Q: What surface does the binder cover on this target, a cupin domain-containing protein from Eubacterium?

A: The 80-residue minibinder pairs one of its strands with a target strand and lays its sheet over neighbouring loops, which mix charged, aromatic and aliphatic side chains. Nothing here is measured in a lab: structures and outcomes alike are computed.

Q: The target sequence is: MYYTHETEHDYRHGDHGPKYLMMGPKSNFGIVRLRPGDQVSPHHHAVMEENFYILEGQVTITIDGNPHIYAPGDFIHLDSGEVHTLSNPGDLPARFIVVTNPYLDHADKIAND

The starting binder is: MRLVRRFERDLAPNVILSAAIFREEGGRYIVEVAIDIADGNDLVTLGVPLPGVEEEDVERVLRELIEEALRKYRERLARR

The two are predicted to dock like this:
């Protein structure tokens, strides 16, 4: 059994970006905060799937060039190979859960520039 | 697959180098090095993993991937 609380973890960039509550051995569980205007550069995964669950604010997720706005309570599953960008073009902070399976930290993040 | 070693180092404000070594089921290793950057509003990751690494090569590969990631980072800085 493993227990943690999100306040025991710092966002990677202080007040924004990811913080991981659990890293492996089978899956990764994190919380991401995007300030107004923040974006994650376009990328895809060769192996892992990703699951997003919106906690606060709105997140625009662009999948293979097609944007859609998601709000608290929305769940989004991405298969491996789907090119995506996450952004917060709004005026308020956004937060969402990200779960990846299998756990492959940075090993399976392929940039799409 | 099993995490063998992980470390991080702050290179600058909002610039973090991270490295991880995993052992695969077949006794080979994945060596991963990345630099995570918050560049204004852009969250960017530089670097890639190298799977299929033999045990005797892990330390050499780790050093080479760190040097490559740092080179990419310096090139990004030069373009700004």
């Amino acid at each position: 059994m493993y227990y943690t609380h999100e306040t025991e973890h710092d966002y990677r960039h202080g007040d924004h970006g990811p913080k991981y509550l659990m890293m492996g051995p089978k899956s990764n569980f994190g919380i991401v905060r995007l300030r107004p205007g923040d974006q994650v550069s376009p990328h895809h995964h060769a192996v892992m799937e990703e699951n997003f669950y919106i906690l606060e604010g709105q997140v625009t997720i662009t999948i293979d060039g097609n944007p859609h706005i998601y709000a608290p309570g929305d769940f989004i599953h991405l298969d491996s190979g789907e090119v995506h960008t996450l952004s917060n073009p709004g005026d308020l902070p956004a937060r969402f859960i990200v779960v990846t399976n299998p756990y492959l930290d940075h090993a399976d993040k392929i940039a799409n520039d | 697959m099993r995490l063998v070693r992980r470390f991080e180092r702050d290179l600058a404000p909002n610039v973090i180098l991270s490295a991880a070594i995993f052992r695969e089921e077949g006794g080979r290793y994945i060596v991963e090095v990345a630099i995570d950057i918050a560049d204004g509003n852009d969250l960017v990751t530089l670097g890639v993993p190298l799977p299929g690494v033999e045990e005797e090569d892990v330390e050499r590969v780790l050093r080479e991937l760190i040097e490559e990631a740092l080179r990419k980072y310096r090139e990004r800085l030069a373009r700004r």

The first step is E32→M/P51→R. Binder E32, on strand 3, touches target H106 and A107 and sits near D105, while binder P51 has no steady partner. Is predicted binding weaker or stronger?

A: Much stronger, and this becomes the working design. M32 rests against target L104, A107 and D108, and R51 reaches target V47. Removing an acid beside D105 and adding nonpolar contact probably help, though the two mutations cannot be separated.

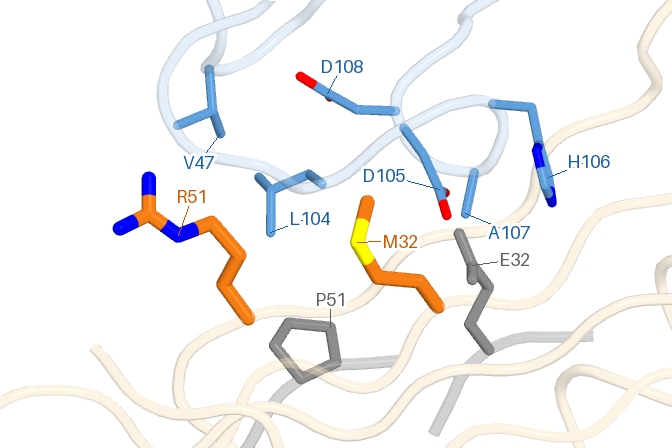
E32→M/P51→R near target V47, L104, D105 and A107, with old side chains gray, new ones orange and target residues blue. Dashes in these pictures mark polar contacts in a single prediction; the text counts only contacts that most of the models share.

Q: I30 has no steady target contact, while loop residue N41 hydrogen-bonds to target D38 and the Q39 backbone. Say what I30→A/N41→D does to the interaction.

A: It tightens the modelled interaction, and both mutations are kept. D41 retains the backbone bond and forms a salt bridge with target R35, although it lies near the acidic D38. Either mutation could be responsible.

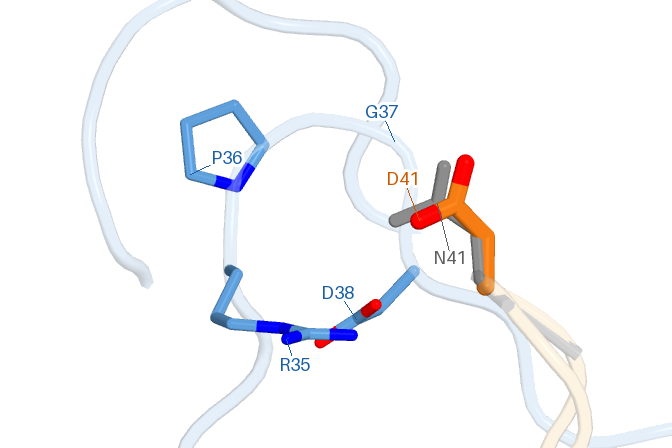
N41→D beside target R35, G37 and D38.

Q: L3 has no steady partner, G40 bonds through its backbone to target R35, and L43, on strand 4, nestles against target H13, H16 and V40. Does L3→A/G40→D/L43→F enhance binding?

A: No, predicted binding falls sharply, and the variant is dropped. It has no reliable placement on the target. Phenylalanine may crowd the leucine's site, or the loop may need glycine's flexibility.

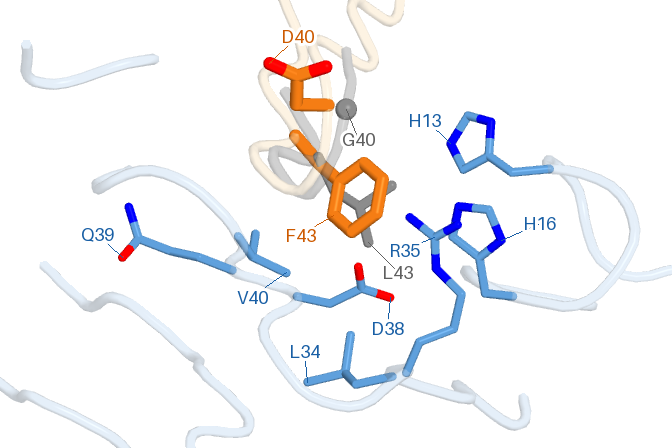
L43→F and G40→D near target H13, H16, R35 and V40.

Q: D10, on strand 1, makes no lasting contact. Could D10→Y cost the binder some grip?

A: Yes, the predicted grip loosens, so D10 stays. The tyrosine only grazes target R12, while binder N14 and L43 lose contact with target H13. The ring may shift this edge of the interface while adding little itself.

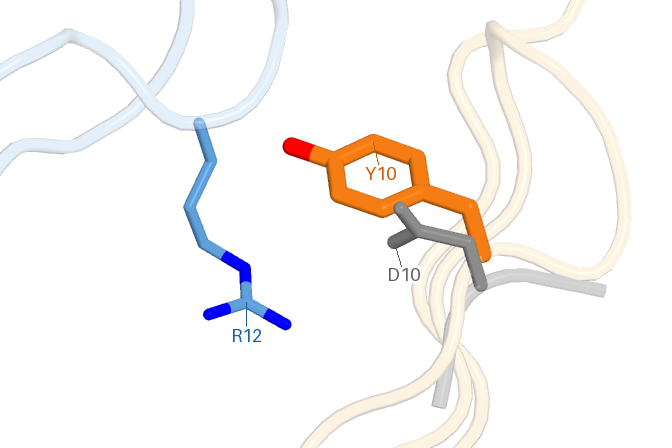
D10→Y beside target R12.

Q: I16 and D36 both lie against target R12, D36 through a salt bridge, and T45 meets target K109. Is I16→Q/D36→E/T45→D predicted to bind more strongly?

A: No, it appears far weaker, with no dependable pose, and is set aside. Glutamate keeps the charge but adds length, and glutamine replaces a nonpolar surface, so the fit around R12 may suffer. T45→D could also contribute.

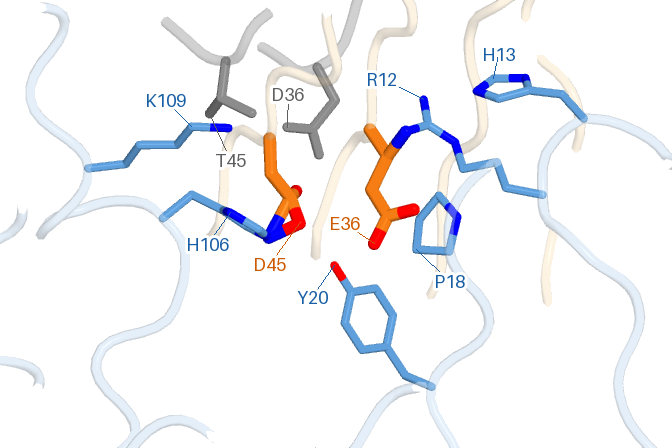
D36→E and T45→D near target R12, H106 and K109.

Q: M1 touches target L104, E8 forms a salt bridge with target R12, and N14 leans on target H13. Weaker or stronger with M1→R/E8→Q/N14→M?

A: Much weaker in the prediction, so the working design stands. The complex is too uncertain to read contacts from. Plausible costs are neutralizing a partner of R12 and putting a charge beside the nonpolar L104.

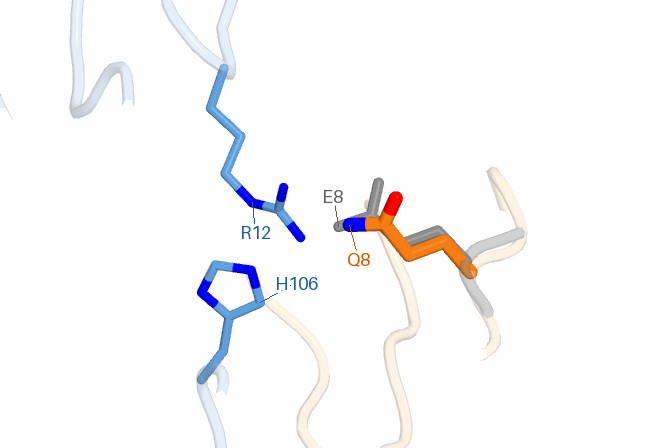
E8→Q, laid onto the earlier design's pose, near target R12 and H106.

Q: L50, on strand 4, has no steady target contact. What does L50→A do to the interaction?

A: Nothing notable; the predicted interaction holds, and L50 stays. Alanine finds no partner either, which probably explains the tolerance, although binder D36 loses some contact with target R12.

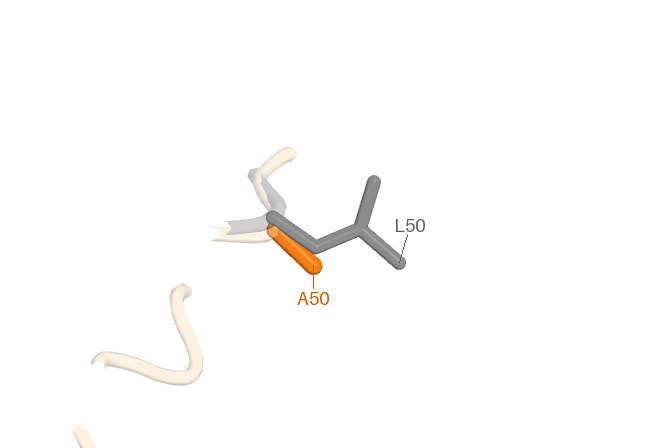
L50→A, with no target residue close enough to draw.

Q: M32 lies against target L104 and A107, and D41 pairs with target R35. Does M32→Q/D41→G enhance binding?

A: No, it greatly reduces predicted binding and is discarded. Q32 keeps the same neighbours but is more polar. G41 retains only the backbone bond to target Q39, and binder G40 loses its bond to R35. A poorer nonpolar match and a floppier loop may both matter.

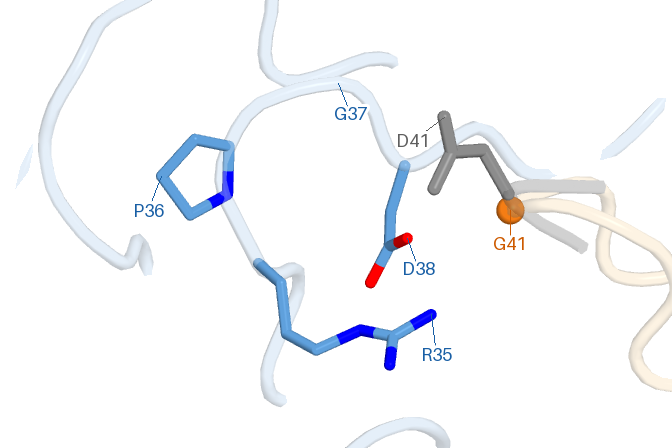
D41→G beside target R35, G37 and D38.

Q: D41→N/L50→R removes the acid facing target R35 and changes the non-contacting L50. Could that cost some grip?

A: No, the computed grip stays as before, and the working design is unchanged. N41 hydrogen-bonds to target D38, apparently a fair exchange for the salt bridge, and R50 finds no partner. This cautions against crediting D41 alone for the earlier gain.

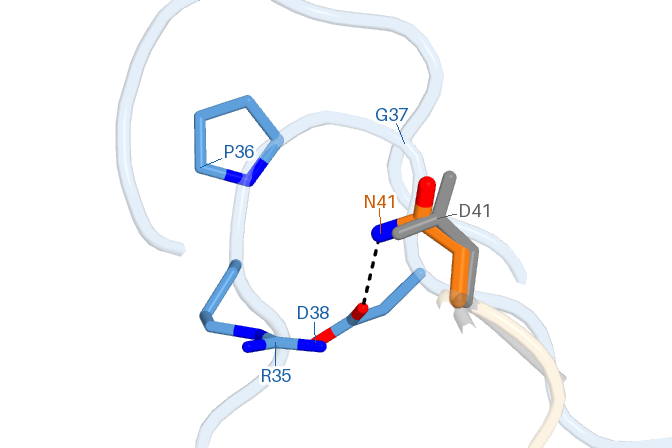
D41→N beside target R35, G37 and D38.

Q: A20, on strand 2, sits against target D105. Is A20→N predicted to bind more strongly?

A: No, it appears much weaker, and A20 stays. No trustworthy pose emerges. Since this is a single mutation, the position clearly matters to the prediction, probably because there is little room for more than a methyl group.

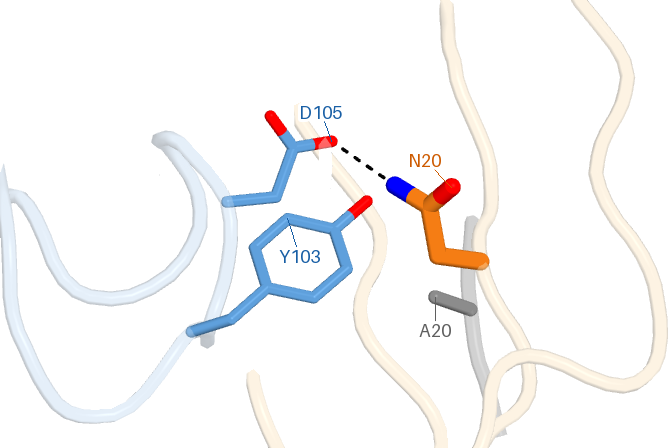
A20→N near target Y103 and D105.

Q: Besides A20 against target D105, G47 brushes target A107 and K109, and helix residue R79 skims target D113. Weaker or stronger with A20→R/G47→E/R79→I?

A: Far weaker as modelled, with no settled placement, so none is kept. Arginine at 20 fits the crowding explanation, but a glutamate at 47 could also obstruct the target loop.

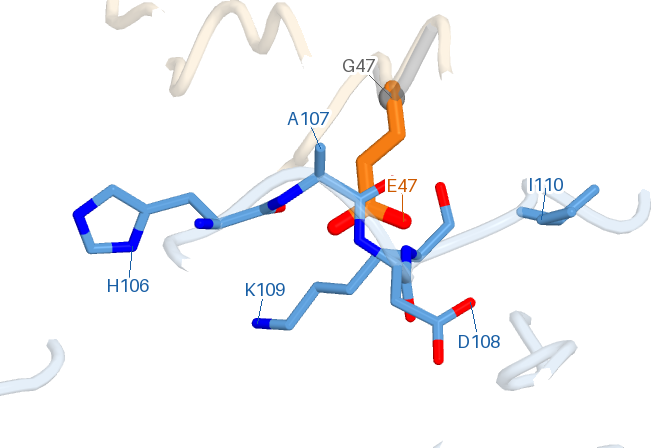
G47→E, laid onto the earlier design's pose, near target A107, D108 and K109.

Q: Say what R79→Y alone does, given that faint contact with target D113.

A: The predicted interaction holds, and R79 is retained. Tyrosine makes no steady contact, suggesting that this end of the helix contributes little.

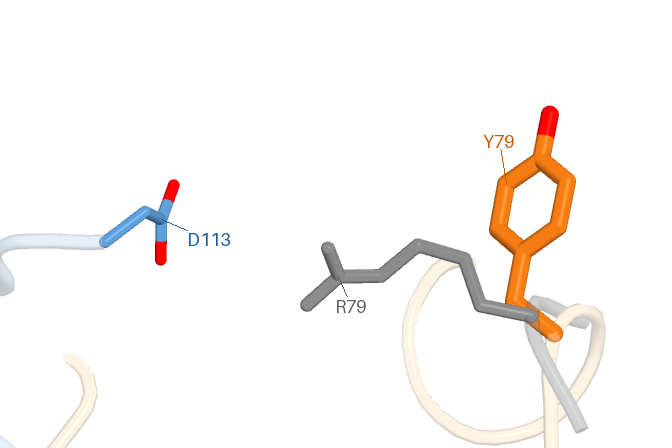
R79→Y near target D113.

Q: R6, on strand 1, forms a salt bridge with target D105 and a hydrogen bond with H106, while I16 lies against target R12. Does R6→Y/I16→W enhance binding?

A: No, expected binding drops steeply, and both are rejected. The binder cannot be placed with confidence. Tyrosine cannot supply the charge that D105 pairs with, and tryptophan may be too bulky beside R12.

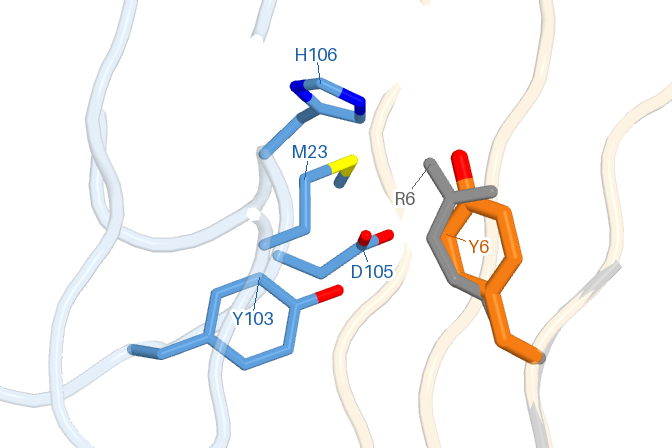
R6→Y, laid onto the earlier design's pose, near target M23, Y103, D105 and H106.

Q: D42, on strand 4, touches target Q39. Could D42→Q loosen the grip?

A: No, the modelled grip is about the same, and D42 stays. Glutamine hydrogen-bonds to target Q39 and S41, but such bonds may merely replace ones made with water.

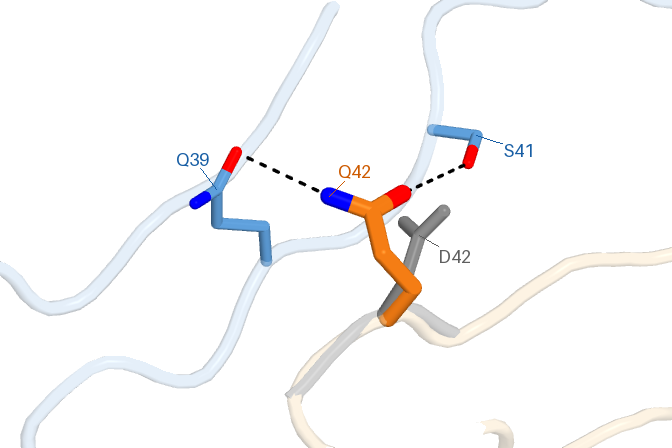
D42→Q beside target Q39 and S41.

Q: F22, on strand 2, covers target Y103 and L104, and D42 still meets target Q39. Is F22→V/D42→E predicted to bind more strongly?

A: No, it appears much weaker and is not adopted. V22 reaches L104 but not Y103, E42 hardly meets Q39, and binder A20 loses target D105. Losing the aromatic ring is the likelier cause, since position 42 tolerates the similarly sized glutamine, but it is not isolated.

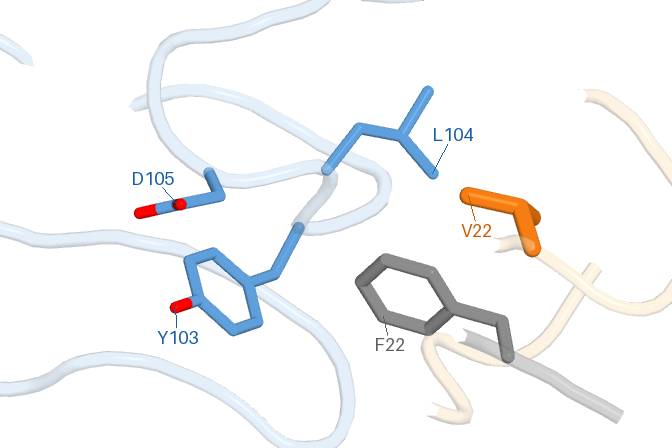
F22→V near target Y103, L104 and D105.

Q: R51, on strand 4, only grazes target V47 in the working design. Weaker or stronger with R51→Y?

A: Stronger by prediction, and Y51 joins the working design. It settles against V47, where a flat ring probably suits the nonpolar valine better than a flexible, charged chain does.

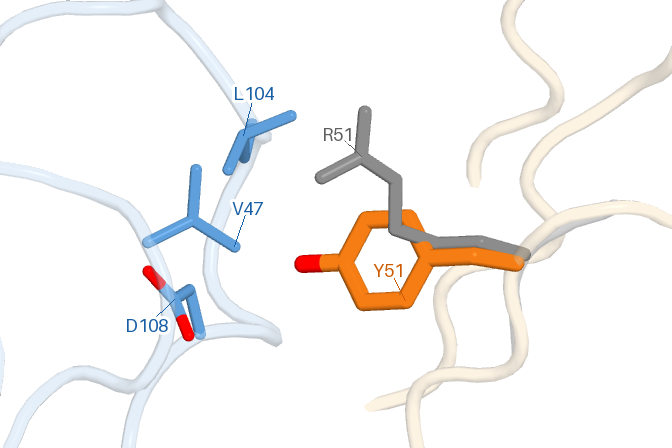
R51→Y near target V47, L104 and D108.

Q: M1 touches target L104, D41 lies by target G37 and the like-charged D38, and helix residue R63 has no steady partner. What does M1→Y/D41→N/R63→A do to the interaction?

A: It tightens the predicted interaction, and all three carry forward. Y1 spans target P102 and L104, N41 hydrogen-bonds to D38, and A63 has no partner. Binder Y51 gains a hydrogen bond to target D108, and M32 trades target L104 for D108. The broader contact of Y1 is a plausible contributor, but no mutation earns sole credit.

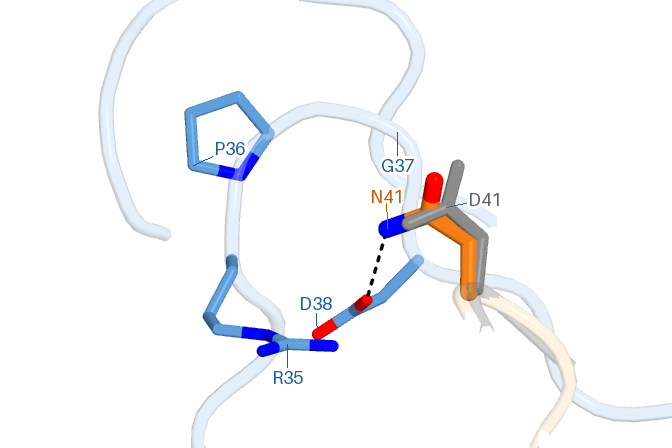
D41→N next to target R35, G37 and D38.

Q: Y1 now covers target P102 and L104, A19 skims target D105, and D36 pairs with target R12. Does Y1→P/A19→F/D36→V enhance binding?

A: No, computed binding is greatly reduced, and the working design stands. P1 keeps both neighbours, and F19 has no steady contact. V36 touches target R12 and H106, but the salt bridges to R12 from binder positions 36 and 8 both vanish. Leaving that arginine unpaired may explain much of the loss.

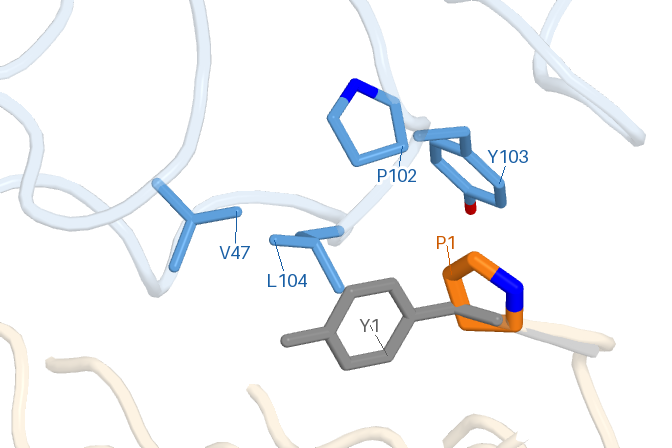
Y1→P near target V47, P102 and L104.

Q: R6 holds target D105 and H106, A20 abuts D105, and F22 lies along target Y103 to D105. Could R6→K/A20→I/F22→Y cost some grip?

A: Yes, the predicted grip loosens, and none is kept. K6 loses the arginine's partners and just brushes target M23, I20 grazes target A107, and Y22 keeps Y103 and L104. All three lose D105, which new hydrogen bonds elsewhere apparently fail to offset.

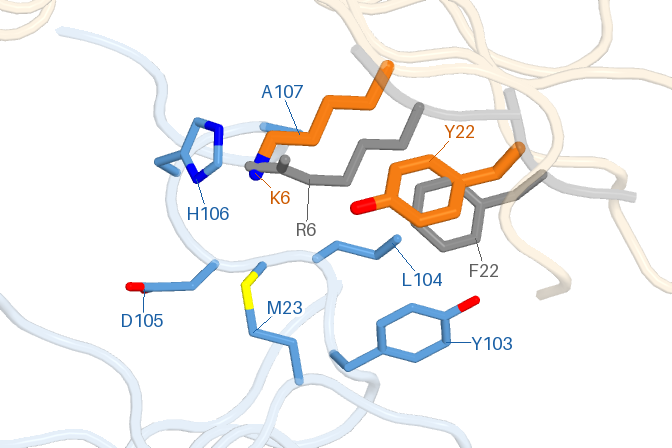
F22→Y and R6→K near target M23, Y103, L104 and D105.

Q: Which design comes out best overall?

A: The one carrying M1→Y/I30→A/E32→M/P51→Y/R63→A, with position 41 back at asparagine. It is predicted to bind far better than the start, with a confidently modelled interface.

Its sequence is: YRLVRRFERDLAPNVILSAAIFREEGGRYAVMVAIDIADGNDLVTLGVPLYGVEEEDVERVLAELIEEALRKYRERLARR

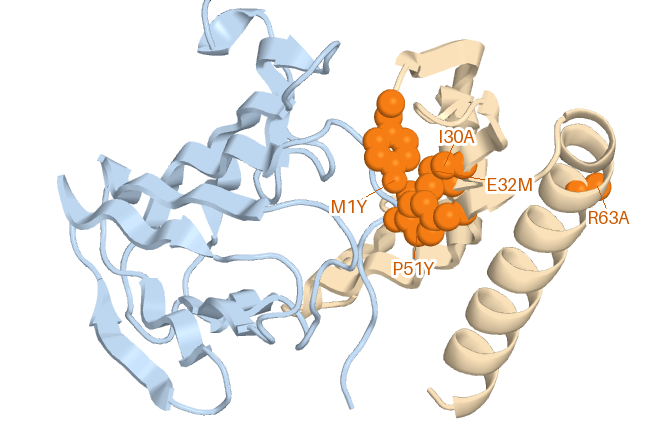
The final complex, with the target pale blue, the binder pale orange and side chains that differ from the start as orange spheres.

Q: What does this target want from a binder?

A: The predictions favor backbone pairing from binder positions 41 and 43 to target Q39 and S41, with glycine at 40, asparagine or aspartate at 41, and leucine at 43. Over target V47 and the loop from P102 to D108, they favor aromatic rings at binder 1, 22 and 51, and methionine at 32. They also favor matched charges: binder E8 and D36, supported by I16, around target R12, and binder R6 against target D105.

They disfavor enlarging binder A20, placing tyrosine at 10, and combinations that disturb those charge pairs, shrink F22 or add bulk at 43 or 47. The mutations at binder 50, like R79→Y and D42→Q, change little. Single mutations support Y51 and A20 most directly, while most other preferences are inferred from mutations made together.